# Side-chain swaps in a nanobody modelled against a PTS subunit IIB

The target was the PTS mannose/fructose/sorbose transporter subunit IIB from Gemmatimonadota.

Target sequence: MSIDLVRVDERLIHGQVVVGWGERLRPQRYVVADDELAGSAWEQELYALAAPPDAEVAFVPVSEARARLAEWRADDRVTFVLLRSVEALCALAEGGGLDGLTVNLGGLHAGEGRREHLPYLHLSPRDEAALDALAAAGVGLEARDLPTSRGVPWREPTPDAGAGAPPPPRGGDGA

Starting nanobody, numbered sequentially along its chain: EVQLVESGGGLVQAGGSLRLSCVASGIIGSDDLMAWYRQPPGNERDWVATIIPSVTLYADSVKGRFTVSRDNAKNTLYLQMNSLEPEDTATYYCWDFENNIWGQGTLVTVSS

The two are predicted to dock like this:
Amino acid sequence: MSIDLVRVDERLIHGQVVVGWGERLRPQRYVVADDELAGSAWEQELYALAAPPDAEVAFVPVSEARARLAEWRADDRVTFVLLRSVEALCALAEGGGLDGLTVNLGGLHAGEGRREHLPYLHLSPRDEAALDALAAAGVGLEARDLPTSRGVPWREPTPDAGAGAPPPPRGGDGA
Amino acid sequence: EVQLVESGGGLVQAGGSLRLSCVASGIIGSDDLMAWYRQPPGNERDWVATIIPSVTLYADSVKGRFTVSRDNAKNTLYLQMNSLEPEDTATYYCWDFENNIWGQGTLVTVSS
Repeated sequence: MSIDLVRVDERLIHGQVVVGWGERLRPQRYVVADDELAGSAWEQELYALAAPPDAEVAFVPVSEARARLAEWRADDRVTFVLLRSVEALCALAEGGGLDGLTVNLGGLHAGEGRREHLPYLHLSPRDEAALDALAAAGVGLEARDLPTSRGVPWREPTPDAGAGAPPPPRGGDGA
Repeated sequence: EVQLVESGGGLVQAGGSLRLSCVASGIIGSDDLMAWYRQPPGNERDWVATIIPSVTLYADSVKGRFTVSRDNAKNTLYLQMNSLEPEDTATYYCWDFENNIWGQGTLVTVSS
């Protein structure tokens, strides 16, 4: 499989990615899919300095990354795809390009409206609903900060997709 | 207080199309996460689609046939259903995550 890591991580290219995951998986290509960063040459330069000098680093809008997923999955280059947010992950997953992959929920820090799910993973209730929708759409989801850490599946497997949604209230006939 | 009202259901022959509407009354956010669910007769609720402000995700069984859209000016969520099959027969419900409310549902019957 030529896309070896799809990871949501607010810090994008940093030590856990480069040293933790990168030394284990030896990526030839880092793709950062982020609309704001794709237009910011100075920020791109800062992130590129954190990557290994012999790896290709690309910064693209999320829509371009979505269009190129099939290309990256088919070639022989070990590729990391990095995303800053759950919303960006949803945009990348639209159209089914992540089918058969397990996405790594690697790091979202504490902030207003977010609750601690794990020490490295803080999610708003809206993030949780979006992740439930992704899981229901067939995207594998696992929280894992480092490859040596135990992976934590997004919610225990349940018989019903969308497990966070309450049942509909009882309606009248014909509803 | 917010209410959701689905409409547009009815009897249709296989291969046909229907457009469902979910009209919200009251205050509802233009960027709310919203979804369509369906409950086939005698079966459990199935997820159909979820709209997040920038994207829509679909269940495999409806991909390519169903399309969700939102008209914020009319405070309405739509489900366009094309190439309908008898297996699509169900009561269709609209759900708004932010307010945690469901509509009362609209029945779609697809005859073979």

All structures and binding outcomes described here were computed, and none was measured.

## 1. Mutant N99E

With N99E in place, predicted binding stayed about level. Neither asparagine nor glutamate made a lasting contact with the target from this CDR3 position. Elsewhere, binder T56 gained a hydrogen bond to target E94, while binder W95 lost contact with target A165. The starting sequence remained the working design.

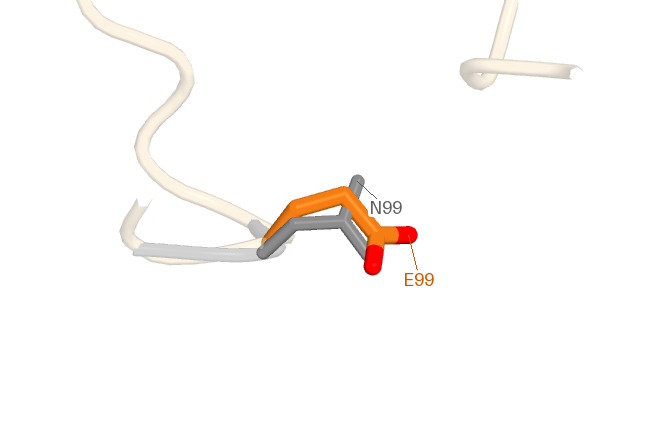
N99E, with the old binder overlaid on the new pose, the old side chain gray and the new orange; target residues, blue in close-ups, are too distant to appear. The close-ups each come from a single predicted structure, whose polar contacts are dashed; the text counts only contacts that most of the models share.

## 2. Mutant E98D

In the model, E98D seemed neutral for binding, and it was not kept. The shorter aspartate preserved the salt bridge from CDR3 to target R126, suggesting that either acid could supply the charge. A few contacts were rearranged along the target's proline-rich loop, between A165 and P169.

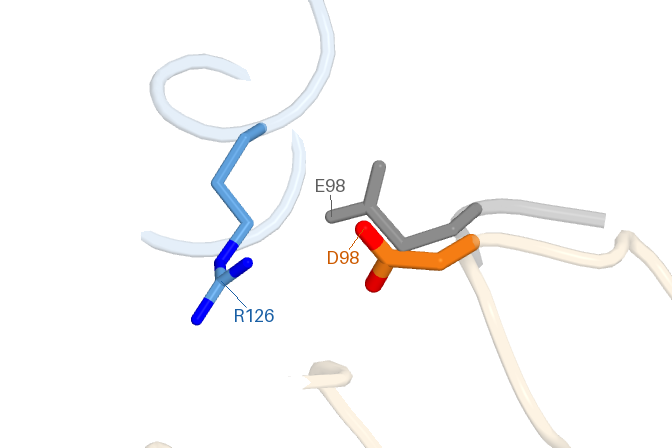
E98D with target R126.

## 3. Mutant V55T

Against the working design, V55T was predicted to make a poorer binder and was dropped. In CDR2, valine had rested against target C90, A91 and E94, whereas the mutant could not be placed reliably. Threonine has nearly the same shape but exchanges a methyl group for a hydroxyl, so the site probably favored a nonpolar surface.

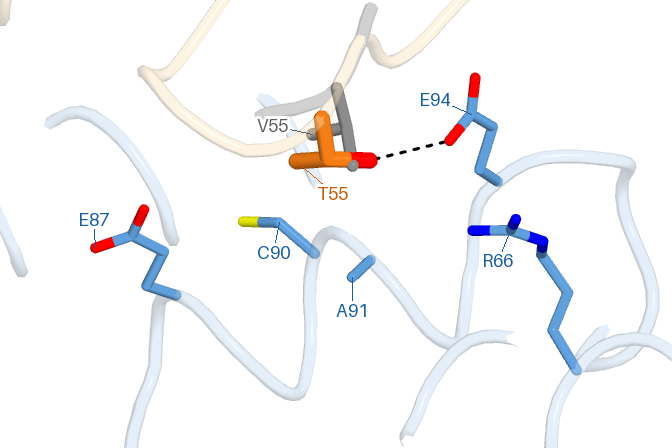
V55T with target R66, E87, C90, A91 and E94.

## 4. Mutant N100D

The computed consequence of N100D for complex formation was a gain. The CDR3 asparagine had lain against target P166, yet the aspartate found no consistent partner, so the contacts did not explain the improvement. This mutant became the working design.

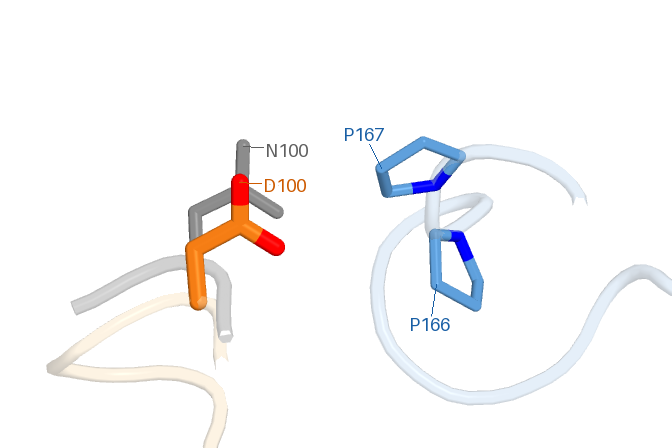
N100D with target P166 and P167.

## 5. Mutant L33S

When L33S was made, predicted binding went down sharply. The CDR1 leucine had covered A129 on a target helix, and with serine no dependable binding arrangement emerged. A small polar side chain probably could not replace that hydrophobic contact. Leucine was retained.

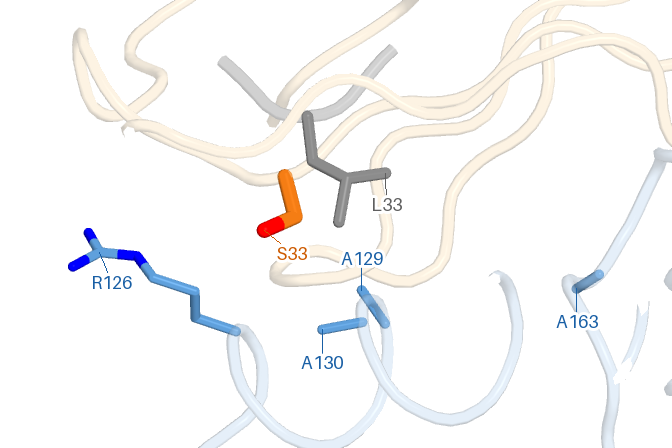
L33S with target R126, A129, A130 and A163.

## 6. Mutant Y58G

With Y58G in place, modelled binding held roughly steady. Tyrosine and glycine alike only grazed target A137, suggesting that the ring contributed little. Binder L33 gained contact with target A130, and binder L57 with target C90, but the swap was not carried forward.

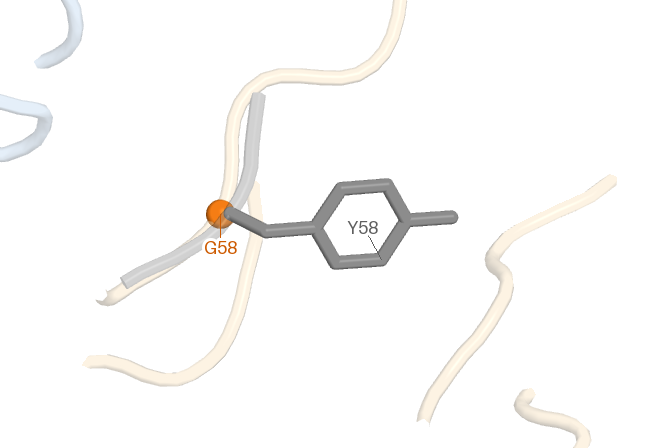
Y58G, with no target residue near enough to be drawn.

## 7. Mutant D32A

D32A seemed to hurt predicted binding and was set aside. Both aspartate and alanine made only marginal contact with target R126 from CDR1, which left the decline unexplained.

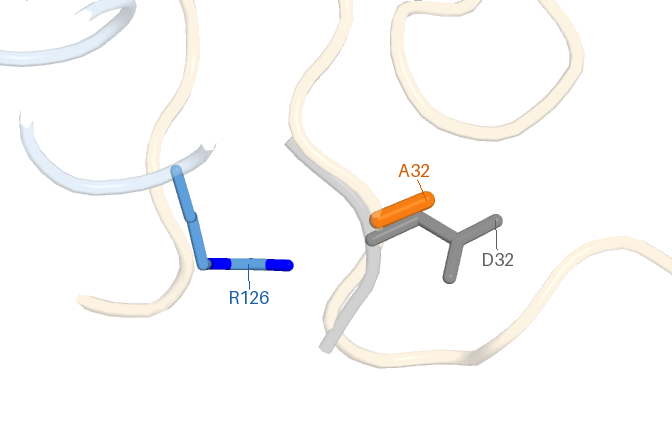
D32A with target R126.

## 8. Mutant Y58D and F97R

Together, Y58D and F97R were predicted to leave a much poorer binder than the working design. Binder Y58 had skimmed target A137, and binder F97 had lain across target P125, R126 and A129. The mutant had no reliable placement. An arginine near target R126 may have been repelled, but the effects of the two swaps could not be separated. Neither was kept.

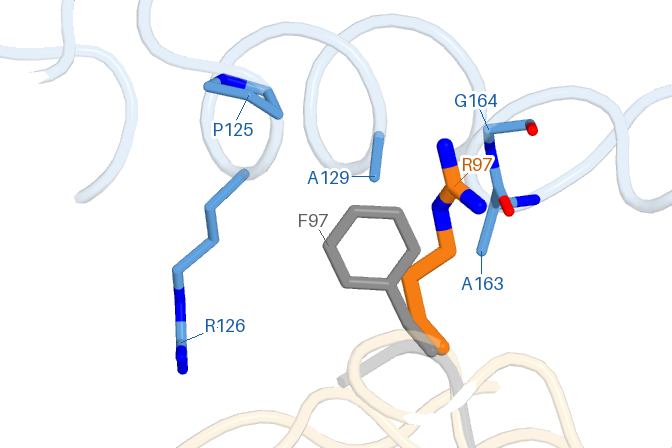
F97R overlaid on the earlier pose, with target P125, R126, A129, A163 and G164.

## 9. Mutant T56E

For T56E, the predicted effect on complex formation was a loss. The backbone of this CDR2 threonine had formed a hydrogen bond to target E94, and with glutamate the binder's position became uncertain. Repulsion between the two acids was a plausible cause. The swap was discarded.

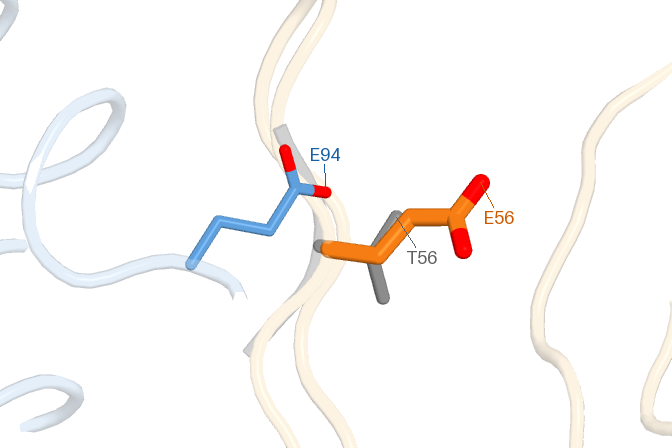
T56E with target E94.

## 10. Mutant T56F

When T56F was introduced, computed binding stayed about where it was. The hydrogen bond to target E94 survived, as a bond made by the backbone can when the side chain changes. Tolerance of a large ring suggested that glutamate had failed through charge rather than size. The working design kept threonine.

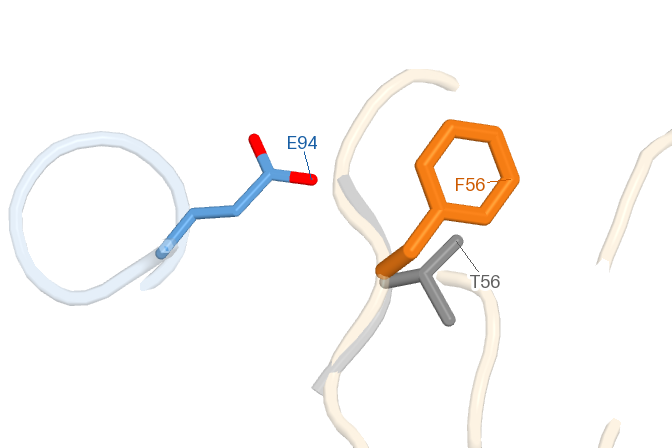
T56F with target E94.

## 11. Mutant F97N

With F97N in place, predicted binding rose greatly. Phenylalanine had pressed against target P125, R126 and A129, which asparagine only brushed. Meanwhile, binder L33 gained contacts with target R126 and A130, and framework residue W47 reached target A133, although binder I52 lost target A130.

Removing the bulky CDR3 ring may have let other side chains settle more closely on the helix, so a residue in close contact was not necessarily a helpful one. F97N joined N100D in the working design.

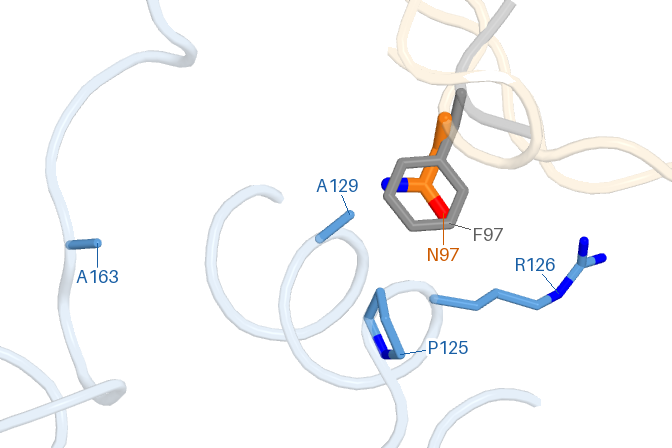
F97N with target P125, R126, A129 and A163.

## 12. Mutant V55K

In the model, V55K seemed to hurt binding severely, and it was rejected. Valine had fitted against target C90, A91 and E94, but lysine yielded no credible complex, even with E94 available as an oppositely charged partner. Taken with V55T, this pointed to a preference for a compact nonpolar side chain.

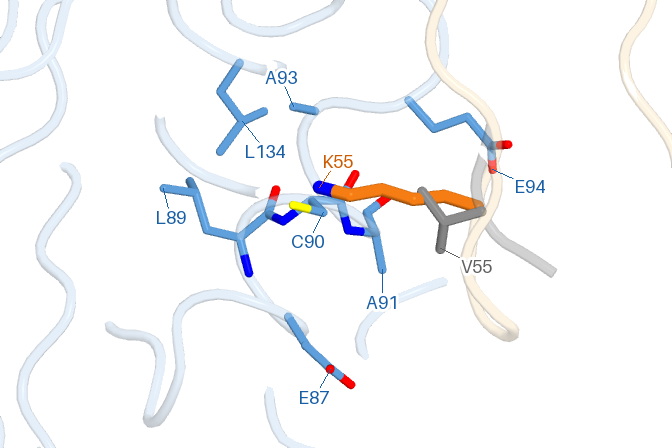
V55K overlaid on the earlier pose, with target residues including E87, C90, A91, E94 and L134.

## 13. Mutant T50D

Relative to the working design, T50D was predicted to give a far weaker binder. The CDR2 threonine had sat against target A133. The mutant adopted a different pose, with its aspartate against the similarly charged target D132. A carboxylate is costly to bury against alanine, which may have disfavored the original arrangement. Threonine stayed.

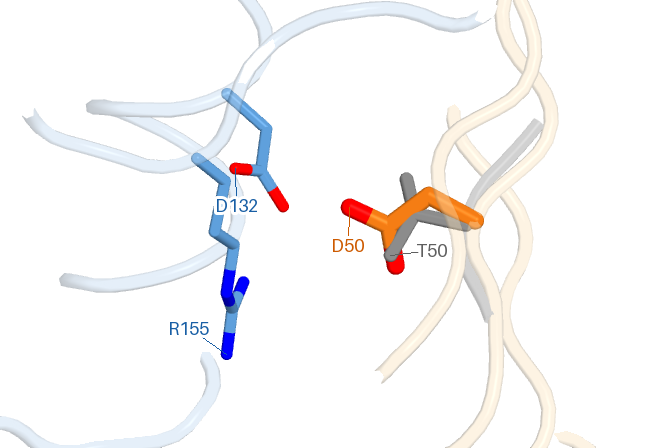
T50D, with the old binder overlaid on the new pose, and target D132 and R155.

## 14. Mutant P53G and Y58W

The pair P53G and Y58W brought a computed gain in complex formation. Proline had lightly touched target R126, and glycine lightly touched both R126 and E87. Tryptophan, like tyrosine, scarcely reached target A137. Binder T56 lost a hydrogen bond to target E94, though its backbone bond persisted.

Glycine may have relaxed the CDR2 turn, but the contacts offered no clear explanation, and neither swap was tested alone. Both entered the working design.

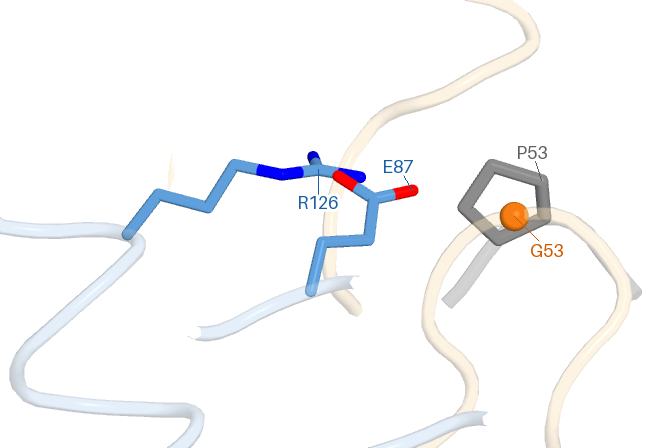
P53G with target E87 and R126.

## 15. Mutant D31E and N97W

When D31E and N97W were combined, predicted binding dropped steeply. Binder D31, although near the acidic target E87, had held target R126 through a salt bridge and a backbone hydrogen bond, and glutamate kept neither. Tryptophan restored close contact with target P125, R126 and A129, while binder L33 and W47 lost the contacts gained with F97N.

That reversal fitted the idea that bulk at position 97 obstructed other residues, although the lost grip on R126 could have mattered as much. Both swaps were dropped.

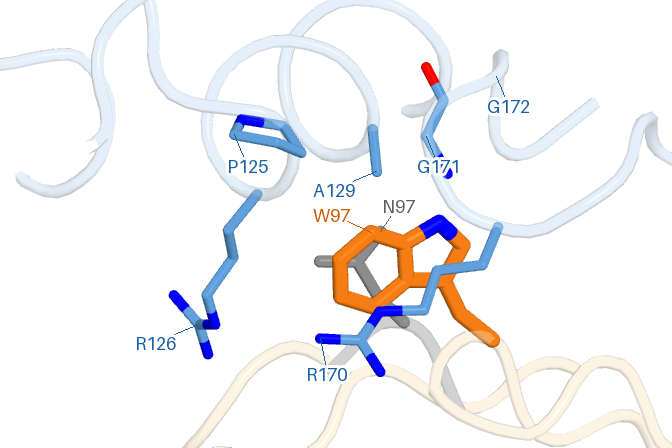
N97W with target P125, R126, A129, R170, G171 and G172.

## 16. Mutant L57Y

With L57Y in place, modelled binding fell a long way. The CDR2 leucine had bridged two target helices, meeting C90 on one and A133 and L134 on the other. The mutant could not be positioned with confidence, perhaps because tyrosine was too large or too polar for this hydrophobic patch. Leucine remained.

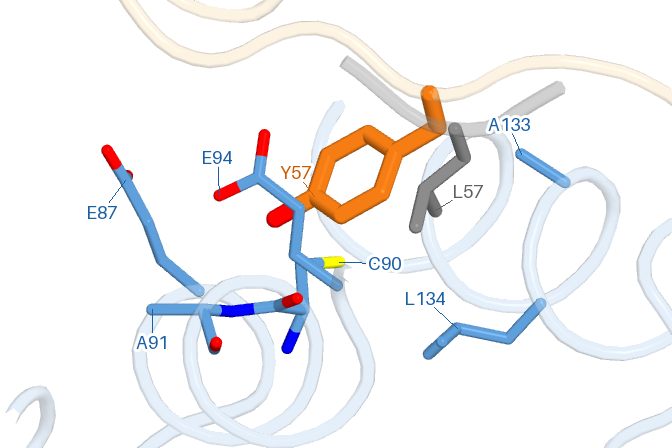
L57Y overlaid on the earlier pose, with target E87, C90, A91, E94, A133 and L134.

## 17. Mutant L33F

L33F appeared to damage predicted binding badly and was not adopted. Phenylalanine met target R126, A129 and A130 as leucine had, but the pose shifted. Binder D31 lost its backbone bond to target R126, and binder W47 and I52 parted from target A133 and E87, respectively. A new salt bridge from binder D32 to target R126 did not compensate. With serine also disfavored, the position seemed to need a hydrophobic side chain of intermediate size.

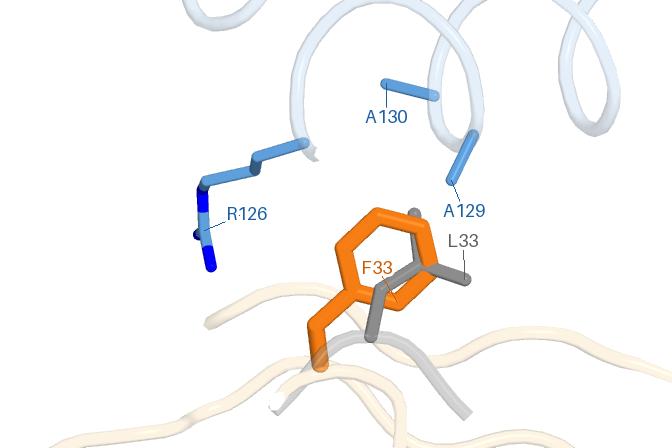
L33F with target R126, A129 and A130.

## 18. Mutant I52L

Against the working design, I52L was predicted to leave binding essentially unchanged. Leucine kept isoleucine's contacts with target E87 and C90 but not with R126, suggesting some freedom in the shape of this nonpolar side chain. The swap was not retained.

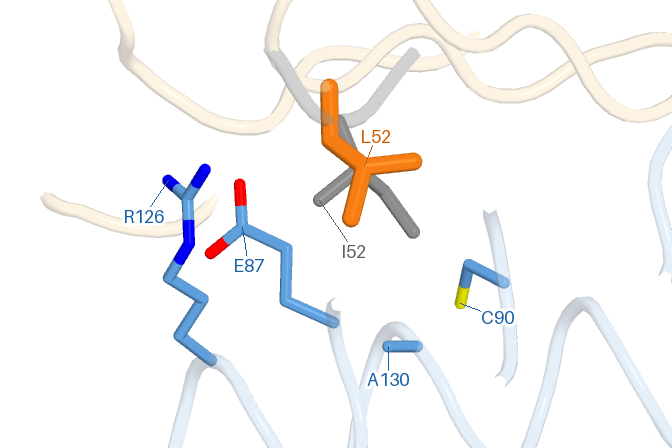
I52L with target E87, C90, R126 and A130.

## The final design and what the predictions favored

The best design was mutant 14, which carried P53G, Y58W, F97N and N100D. It was predicted to bind far better than the starting nanobody, and its interface was modelled with confidence.

Final sequence: EVQLVESGGGLVQAGGSLRLSCVASGIIGSDDLMAWYRQPPGNERDWVATIIGSVTLWADSVKGRFTVSRDNAKNTLYLQMNSLEPEDTATYYCWDNENDIWGQGTLVTVSS

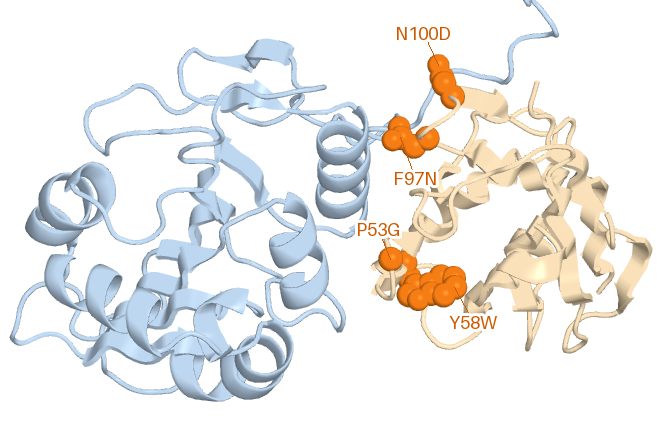
The final complex, with the target pale blue, the binder pale orange and side chains that differ from the start as orange spheres.

The predictions favored a binder that laid modestly sized, mostly nonpolar side chains across two target helices. Binder V55 covered target C90, A91 and E94, binder L57 spanned target C90, A133 and L134, and binder L33 met target R126, A129 and A130. Isoleucine or leucine served at binder position 52, and an uncharged T50 faced target A133. Framework residues Y37, R45 and W47 extended the interface but were never varied.

The main polar contacts joined binder D31 to target R126 and the backbone of binder T56 to target E94. At binder position 97, the small, neutral asparagine was strongly preferred to phenylalanine. Aspartate at 100 and the pairing of G53 with W58 were also favored, for less evident reasons.

The predictions argued against polar or charged residues at binder position 55, acids at 50 and 56, aromatic rings at 33, 57 and 97, serine at 33 and alanine at 32. Overall, they favored a close fit along the helices over added bulk in the core of the interface.